Interviewer: The target is an AlpA family transcriptional regulator from Pseudomonas: MDFIHTDSPPIFLLRLRDVMDRVGLRSSAIYQSVQRGTFPKPIRLGDSASVAWLDQEVDAWLRTRLMSRPPNPPPRKRRLKGGHEGGQIND

The starting binder is a nanobody, numbered sequentially along its chain: QVQLQESGGGLVQPGGSLRLSCAASGSGIRIYRMGWYRQPPGKQREWVATINDLGNAKYADSVKGRFAISRDNAKNTVYLQMNDLKPEDTAVYYCNAYGLLLDSWGQGTQVTVSS

A model of the two together, with the target as the first chain:
């Protein structure tokens, strides 16, 4: 179907440059995050090596980061270990 | 923080044309896309056309080839050129601006296609 029912916005595709501009990351960071499963996977465009991202998925990723709490003070070692490899908003 | 003002609706005969405008005012929030939806009498609101911040446009099948969406970045305004209007195009047309923390709607403008 070519249309989106009711209030759903249509789906647009973003190329790497558009993704970089929207999320503020360099290409290497985007692809590393794709590989780790923490950024949406792109889709292939036809039978070429070219890829694109669904704008809805990129926007959802951004919303998750915008809903993160402000950074806490650097953690101290009085309660836990493993602080420097936290890949989330803690630490 | 984005306010939308639609204009250009009215009464037109079948086969006629109208041009809708939607001016966005306010700031601070990035608008990823703007578009038009319509609600025919007694029916659910349906998508008509959208243009994103890169200038790419998409259309519902029912309006392809007859309607054209465009934008004027200097005026922060989106337009819907509606040609070859048919009675089934009769609806209240709503402008929408969509972004990361933005989902604003206009109040709607009536388009009536009738002899």

Where does it sit?

Designer: Against a loop near the target's N-terminus, including Pro9, Pro10 and Phe12, and helical surfaces carrying Asp18, Asp21, Arg22, Asp55, Asp59, Leu62, Arg63 and Leu66. Every structure and binding effect here is computed rather than measured.

Interviewer: Take asparagine in place of the binder's Asp103, a CDR3 residue with no steady target contact. Is that affinity-enhancing, affinity-reducing or neutral?

Designer: Affinity-enhancing, by prediction, so it becomes the running best. Asn103 only grazes the target's Phe3, and the binder's Arg45 loses its salt bridge to Asp7. Removing a negative charge may suit this acidic target segment, but the contacts don't establish that.

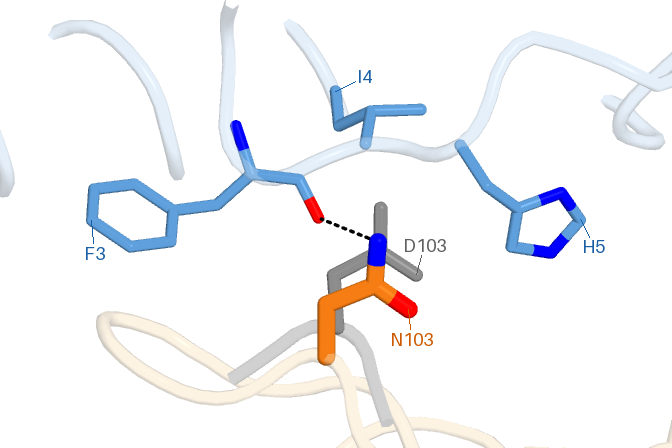
Asparagine replacing Asp103 near Phe3, Ile4 and His5, with the old side chain gray, the new one orange and target residues blue. In every panel, a dashed line is a polar contact in that particular model; some don't hold up in repeat predictions, and the text doesn't count them.

Interviewer: In CDR1, Arg33 pairs with the target's Asp55, hydrogen-bonds to Pro10's backbone and rests on Phe12. What happens to binding with threonine there?

Designer: Predicted binding gets much weaker, and no reliable placement emerges. Threonine probably lacks both the reach and the charge to engage Asp55.

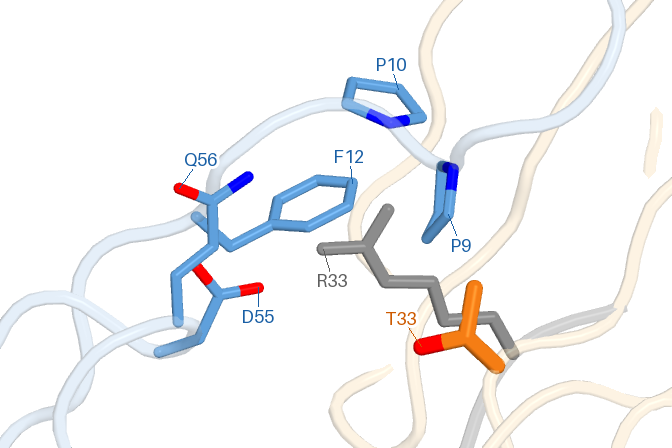
Threonine replacing Arg33, with target Pro9, Pro10, Phe12 and Asp55.

Interviewer: Its neighbor Tyr32 lies against the target's Arg22 and Asp59. What does histidine there do to the strength of the complex?

Designer: Weakens it, in the model. Histidine still meets Arg22 and hydrogen-bonds to Asp59, but the binder shifts. The smaller ring may fill that space less well.

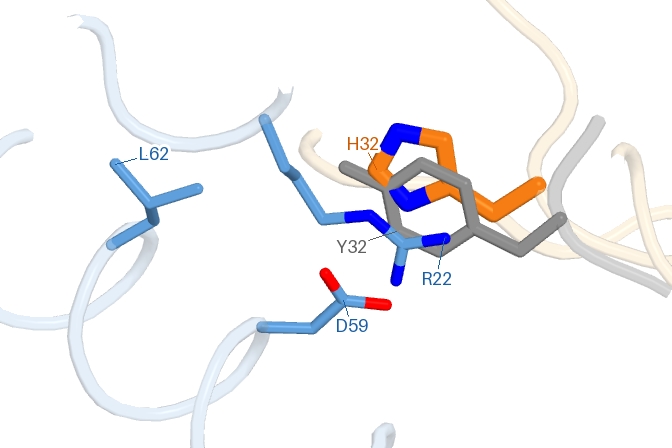
Histidine replacing Tyr32, with target Arg22, Asp59 and Leu62.

Interviewer: CDR3's Gly99 makes a backbone hydrogen bond to the target's Arg63. How would you classify isoleucine in its place?

Designer: As affinity-reducing, by prediction. Ile99 finds no lasting contact. The binder's Leu101 gains packing on Arg63, but Tyr98 loses its hydrogen bond there and Tyr32 leaves Asp59. The loop may need glycine's conformational freedom.

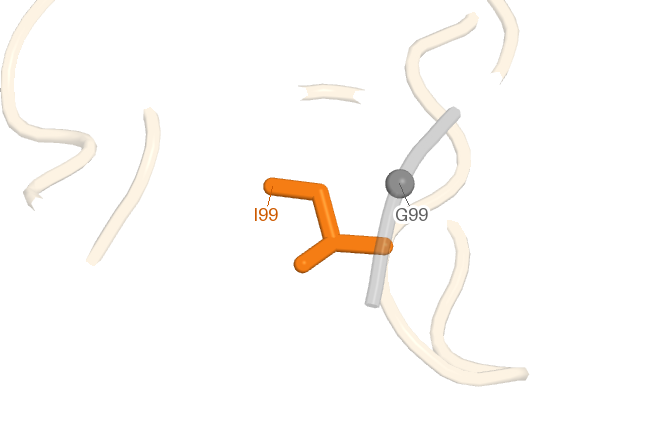
Isoleucine replacing Gly99, with no target residue close enough to draw.

Interviewer: What if we go with glycine in place of CDR3's Leu101, which rests on the target's Leu66?

Designer: Binding is expected to weaken. Gly101 merely brushes Arg63, and the binder moves. Its Arg30 loses a salt bridge to Asp21, and Tyr32 leaves Asp59. Arg33 gives up Pro10's backbone and pairs with Asp59, close to the like-charged Arg22. The leucine-to-leucine contact probably helps hold the orientation.

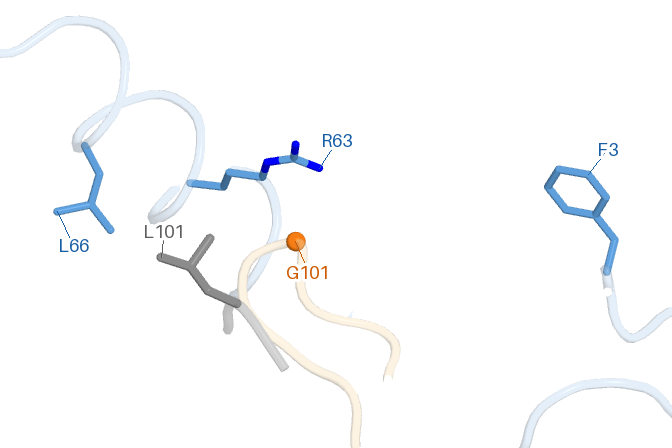
Glycine replacing Leu101, with target Phe3, Arg63 and Leu66.

Interviewer: What does glycine in place of Tyr32, the ring against the target's Arg22 and Asp59, do to the complex?

Designer: Weakens it greatly in the prediction, leaving the binding position uncertain. Presumably nothing remains to span those two helices.

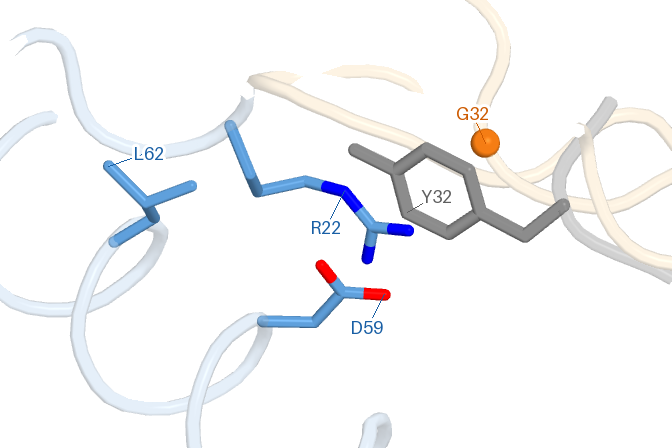
Glycine replacing Tyr32, with target Arg22, Asp59 and Leu62.

Interviewer: Classify phenylalanine in place of Leu102, a CDR3 residue that makes no consistent target contact.

Designer: Predicted to be affinity-enhancing, and it joins Asn103 in the running best. Phenylalanine makes no consistent contact either, so the interface doesn't explain the gain. It might support the loop's shape.

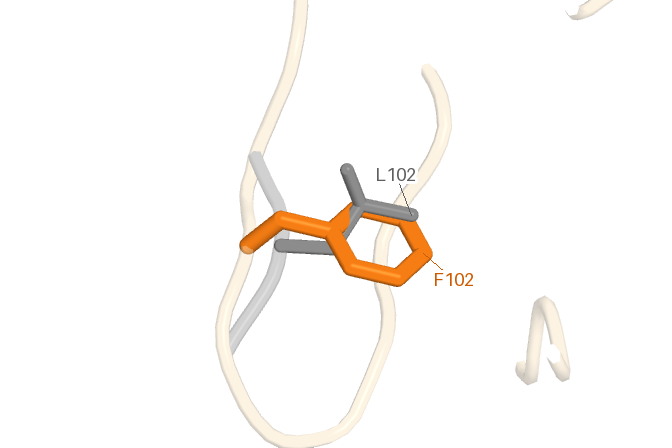
Phenylalanine replacing Leu102, with no target residue close enough to draw.

Interviewer: CDR3's Leu100 nestles against the target's Leu62 and Leu66, its backbone hydrogen-bonded to Arg63. What happens with phenylalanine there?

Designer: Modelled binding gets far weaker, with no dependable arrangement of the complex. Both side chains are hydrophobic, so shape is the likely problem: a broad, rigid ring may not fit where leucine does.

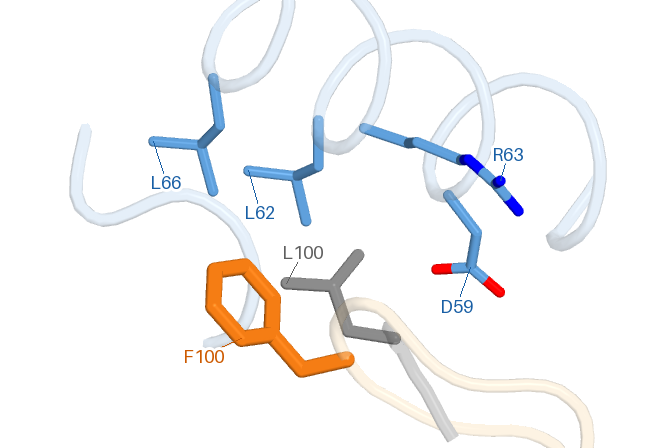
Phenylalanine replacing Leu100, with target Asp59, Leu62, Arg63 and Leu66.

Interviewer: Ala57, in CDR2, has no regular contact with the target. What does isoleucine there do to binding strength?

Designer: Nothing notable is predicted, so alanine stays. Isoleucine just skims the target's Phe12, apparently too lightly to matter.

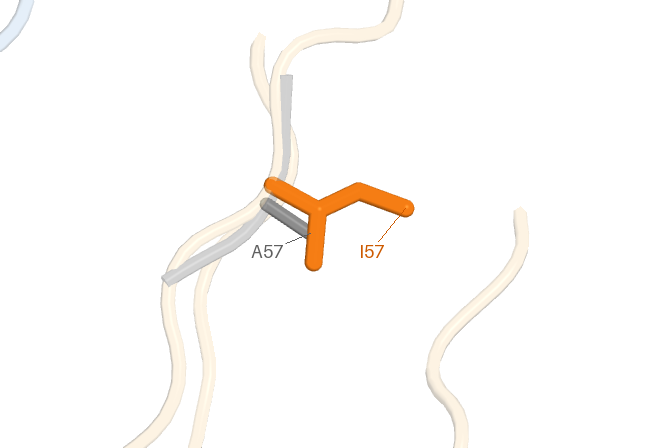
Isoleucine replacing Ala57, with no target residue close enough to draw.

Interviewer: Where does valine in place of Asn103 fall, given that the asparagine has no steady target contact in the running best?

Designer: Strongly affinity-reducing, by prediction. Valine has none either. The binder's Leu100 gains contact with Asp59, but Tyr98's packing and Gly99's hydrogen bond at Arg63 disappear. A side chain that branches beside the backbone may distort CDR3. Evidently removing the original charge isn't enough.

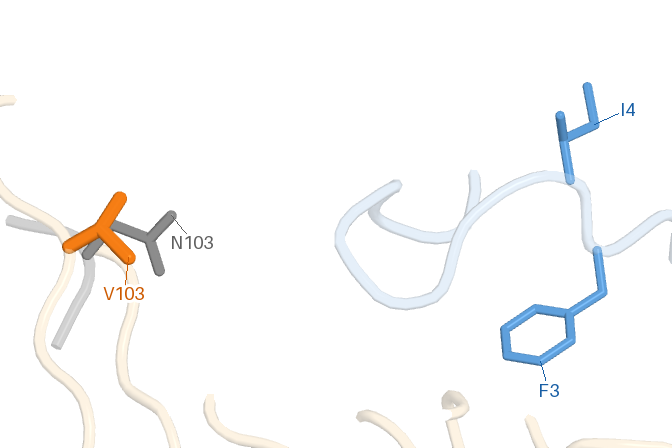
Valine replacing Asn103, with target Phe3 and Ile4.

Interviewer: CDR2's Leu54 leans on the target's Asp18. What happens if we go with threonine?

Designer: Nothing really; predicted binding is roughly unchanged, and leucine stays. Threonine hardly reaches Asp18, suggesting that this contact contributes little.

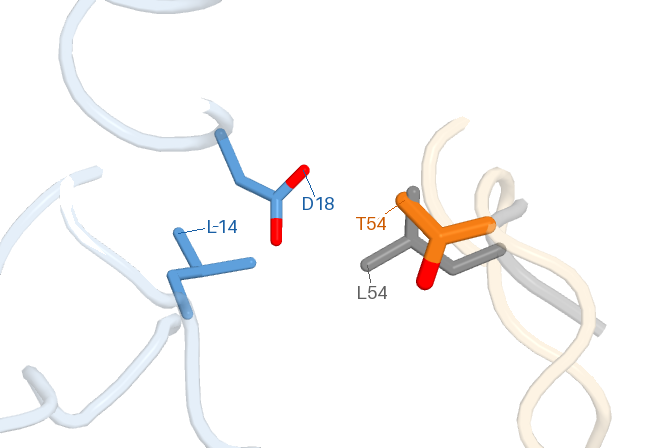
Threonine replacing Leu54, with target Leu14 and Asp18.

Interviewer: And what does asparagine in place of Tyr32, with its contacts to the target's Arg22 and Asp59, do to the complex?

Designer: Weakens it sharply, in the model. Asparagine hydrogen-bonds to Asp59 but misses Arg22. Although the binder's Leu100 gains Asp59, Tyr98 loses its hydrogen bond there and its packing on Arg63, and Gly99's bond to Arg63 goes too. As with histidine, a polar link seems a poor trade for tyrosine's broad surface.

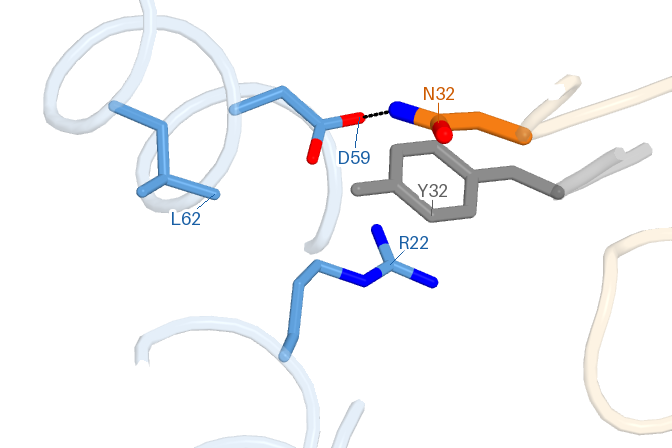
Asparagine replacing Tyr32, with target Arg22, Asp59 and Leu62.

Interviewer: Thr50, in CDR2, sits against the target's Pro10 and Phe12. How do you classify tyrosine in its place?

Designer: As heavily affinity-reducing in the prediction. Tyrosine keeps those contacts and adds Pro9, so the contacts alone don't explain it. Its bulk may crowd a space better suited to threonine.

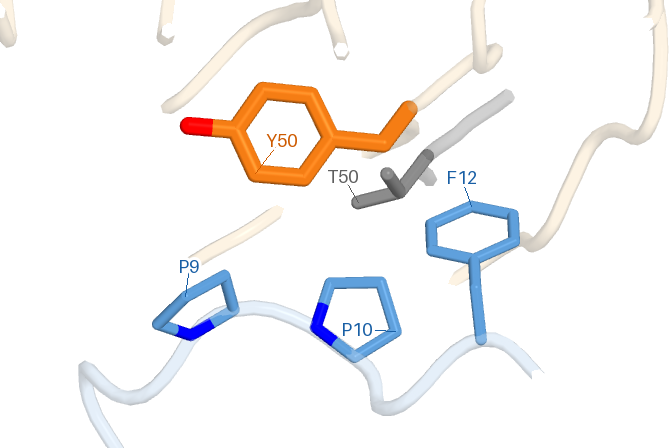
Tyrosine replacing Thr50, with target Pro9, Pro10 and Phe12.

Interviewer: What happens to binding with serine in place of CDR1's Gly28, which has no stable target contact?

Designer: It is predicted to get much weaker, and the binder can't be placed with confidence. No lost contact at this position accounts for that. Perhaps CDR1 needs a backbone turn that glycine makes most easily.

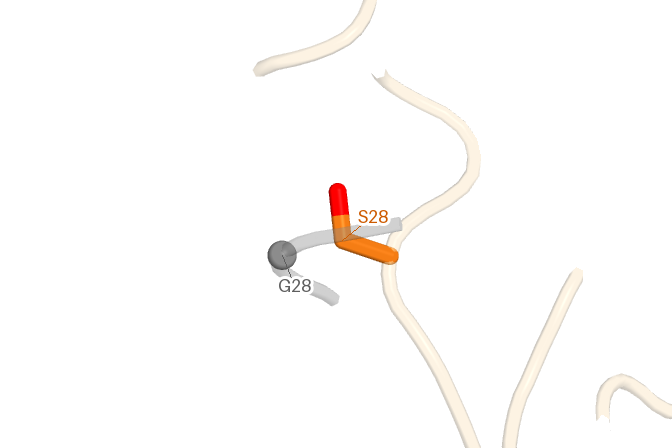
Serine replacing Gly28, with no target residue close enough to draw.

Interviewer: What does lysine in place of Arg33, which engages the target's Asp55, Phe12 and Pro10 backbone, do to the complex?

Designer: Strengthens it, in the model, and the running best now carries Lys33, Phe102 and Asn103. Lysine keeps those interactions and also contacts Pro9. The binder's Tyr98 settles on Pro9 too, giving up its hydrogen bond to Asp59 and its packing on Arg63. Lysine retains the reach and charge that threonine lacks, and its slimmer tip may fit better than arginine's.

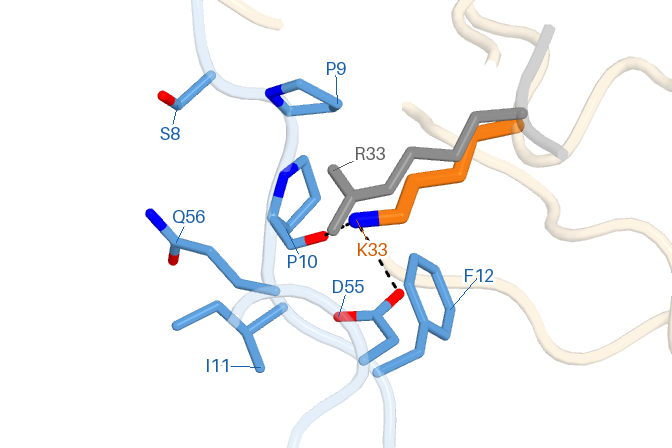
Lysine replacing Arg33, with target Pro9, Pro10, Phe12 and Asp55.

Interviewer: Classify valine in place of Tyr32, which still lies against the target's Arg22 and Asp59.

Designer: Affinity-reducing, by prediction. Valine only brushes those residues. The binder also loses Arg30's salt bridge to Asp21, along with Gly99's hydrogen bond and Leu100's packing at Arg63. Every replacement here is smaller than tyrosine, which suggests its large ring steadies the surrounding interface.

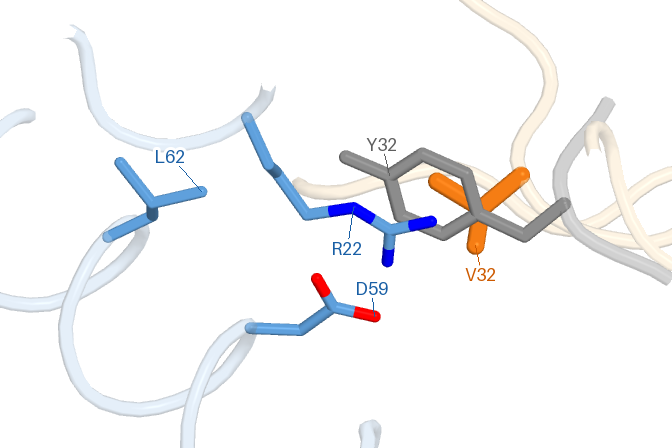
Valine replacing Tyr32, with target Arg22, Asp59 and Leu62.

Interviewer: What happens with isoleucine in place of Leu54, next to the target's Asp18?

Designer: Computed binding stays about the same, so leucine remains. Isoleucine preserves the contact. Together with threonine, it points to a tolerant position.

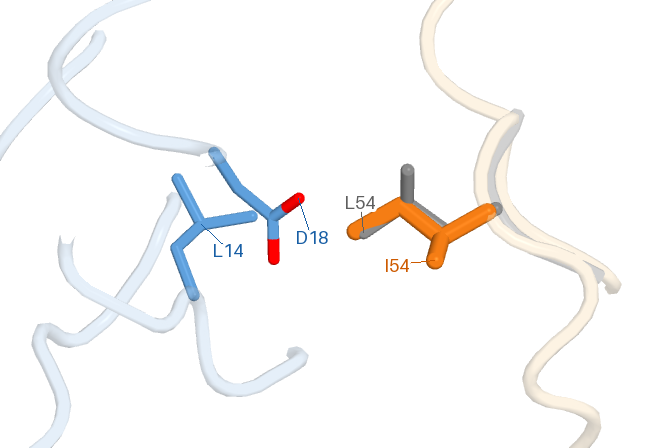
Isoleucine replacing Leu54, with target Leu14 and Asp18.

Interviewer: What does glutamine in place of Gly99, whose backbone bonds to the target's Arg63, do to binding strength?

Designer: Weakens it, the model says. Glutamine holds no contact. The binder's Arg30 moves away from the like-charged Arg22 and Leu101 gains Arg63, but Tyr32 leaves Asp59 and Tyr98 loses its bond to Arg63. Isoleucine causes similar losses, so the trouble is probably having a side chain here at all.

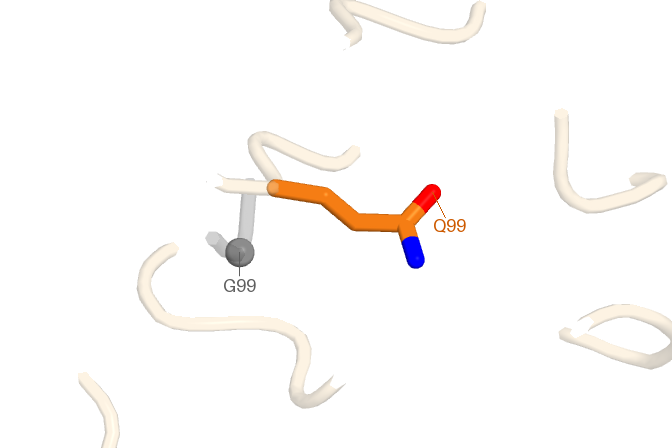
Glutamine replacing Gly99, with no target residue close enough to draw.

Interviewer: Which design is best overall?

Designer: The one with Lys33, Phe102 and Asn103: QVQLQESGGGLVQPGGSLRLSCAASGSGIRIYKMGWYRQPPGKQREWVATINDLGNAKYADSVKGRFAISRDNAKNTVYLQMNDLKPEDTAVYYCNAYGLLFNSWGQGTQVTVSS

It is predicted to bind far better than the start, with a confidently modelled interface in which Asn103 hydrogen-bonds to the backbone of the target's Asp7.

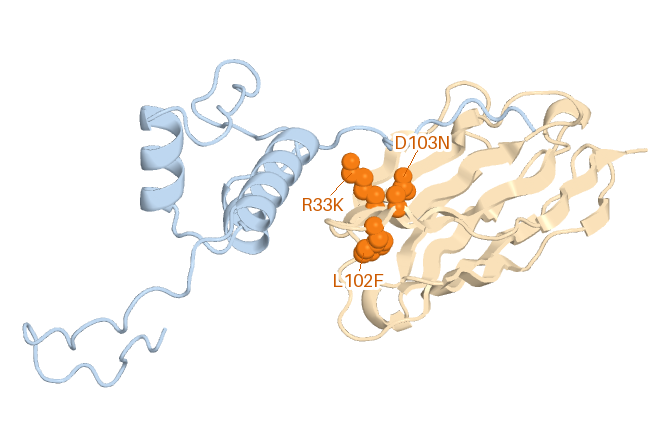
The final complex, with the target pale blue, the binder pale orange and the side chains that differ from the start as orange spheres.

Interviewer: So what does this target want from a binder?

Designer: The predictions favor a long, positive side chain at binder position 33, preferably lysine, reaching the target's Asp55 and Pro10 backbone. They favor tyrosine at 32 across Arg22 and Asp59, compact threonine at 50 against Pro10 and Phe12, and leucines at 100 and 101 on the hydrophobic patch around Leu66. The binder's Tyr98 and the backbone at 99 and 100 hold the target's Arg63. Salt bridges from binder Arg30 to Asp21 and binder Asp53 to Arg22 also feature, though no substitution tests them.

Phe102 and Asn103 are favored for less certain reasons, while positions 54 and 57 tolerate the changes tried. The predictions argue against shrinking 32 or 101, putting a short neutral residue at 33, adding rings at 50 or 100, using valine at 103, or replacing the glycines at 28 and 99.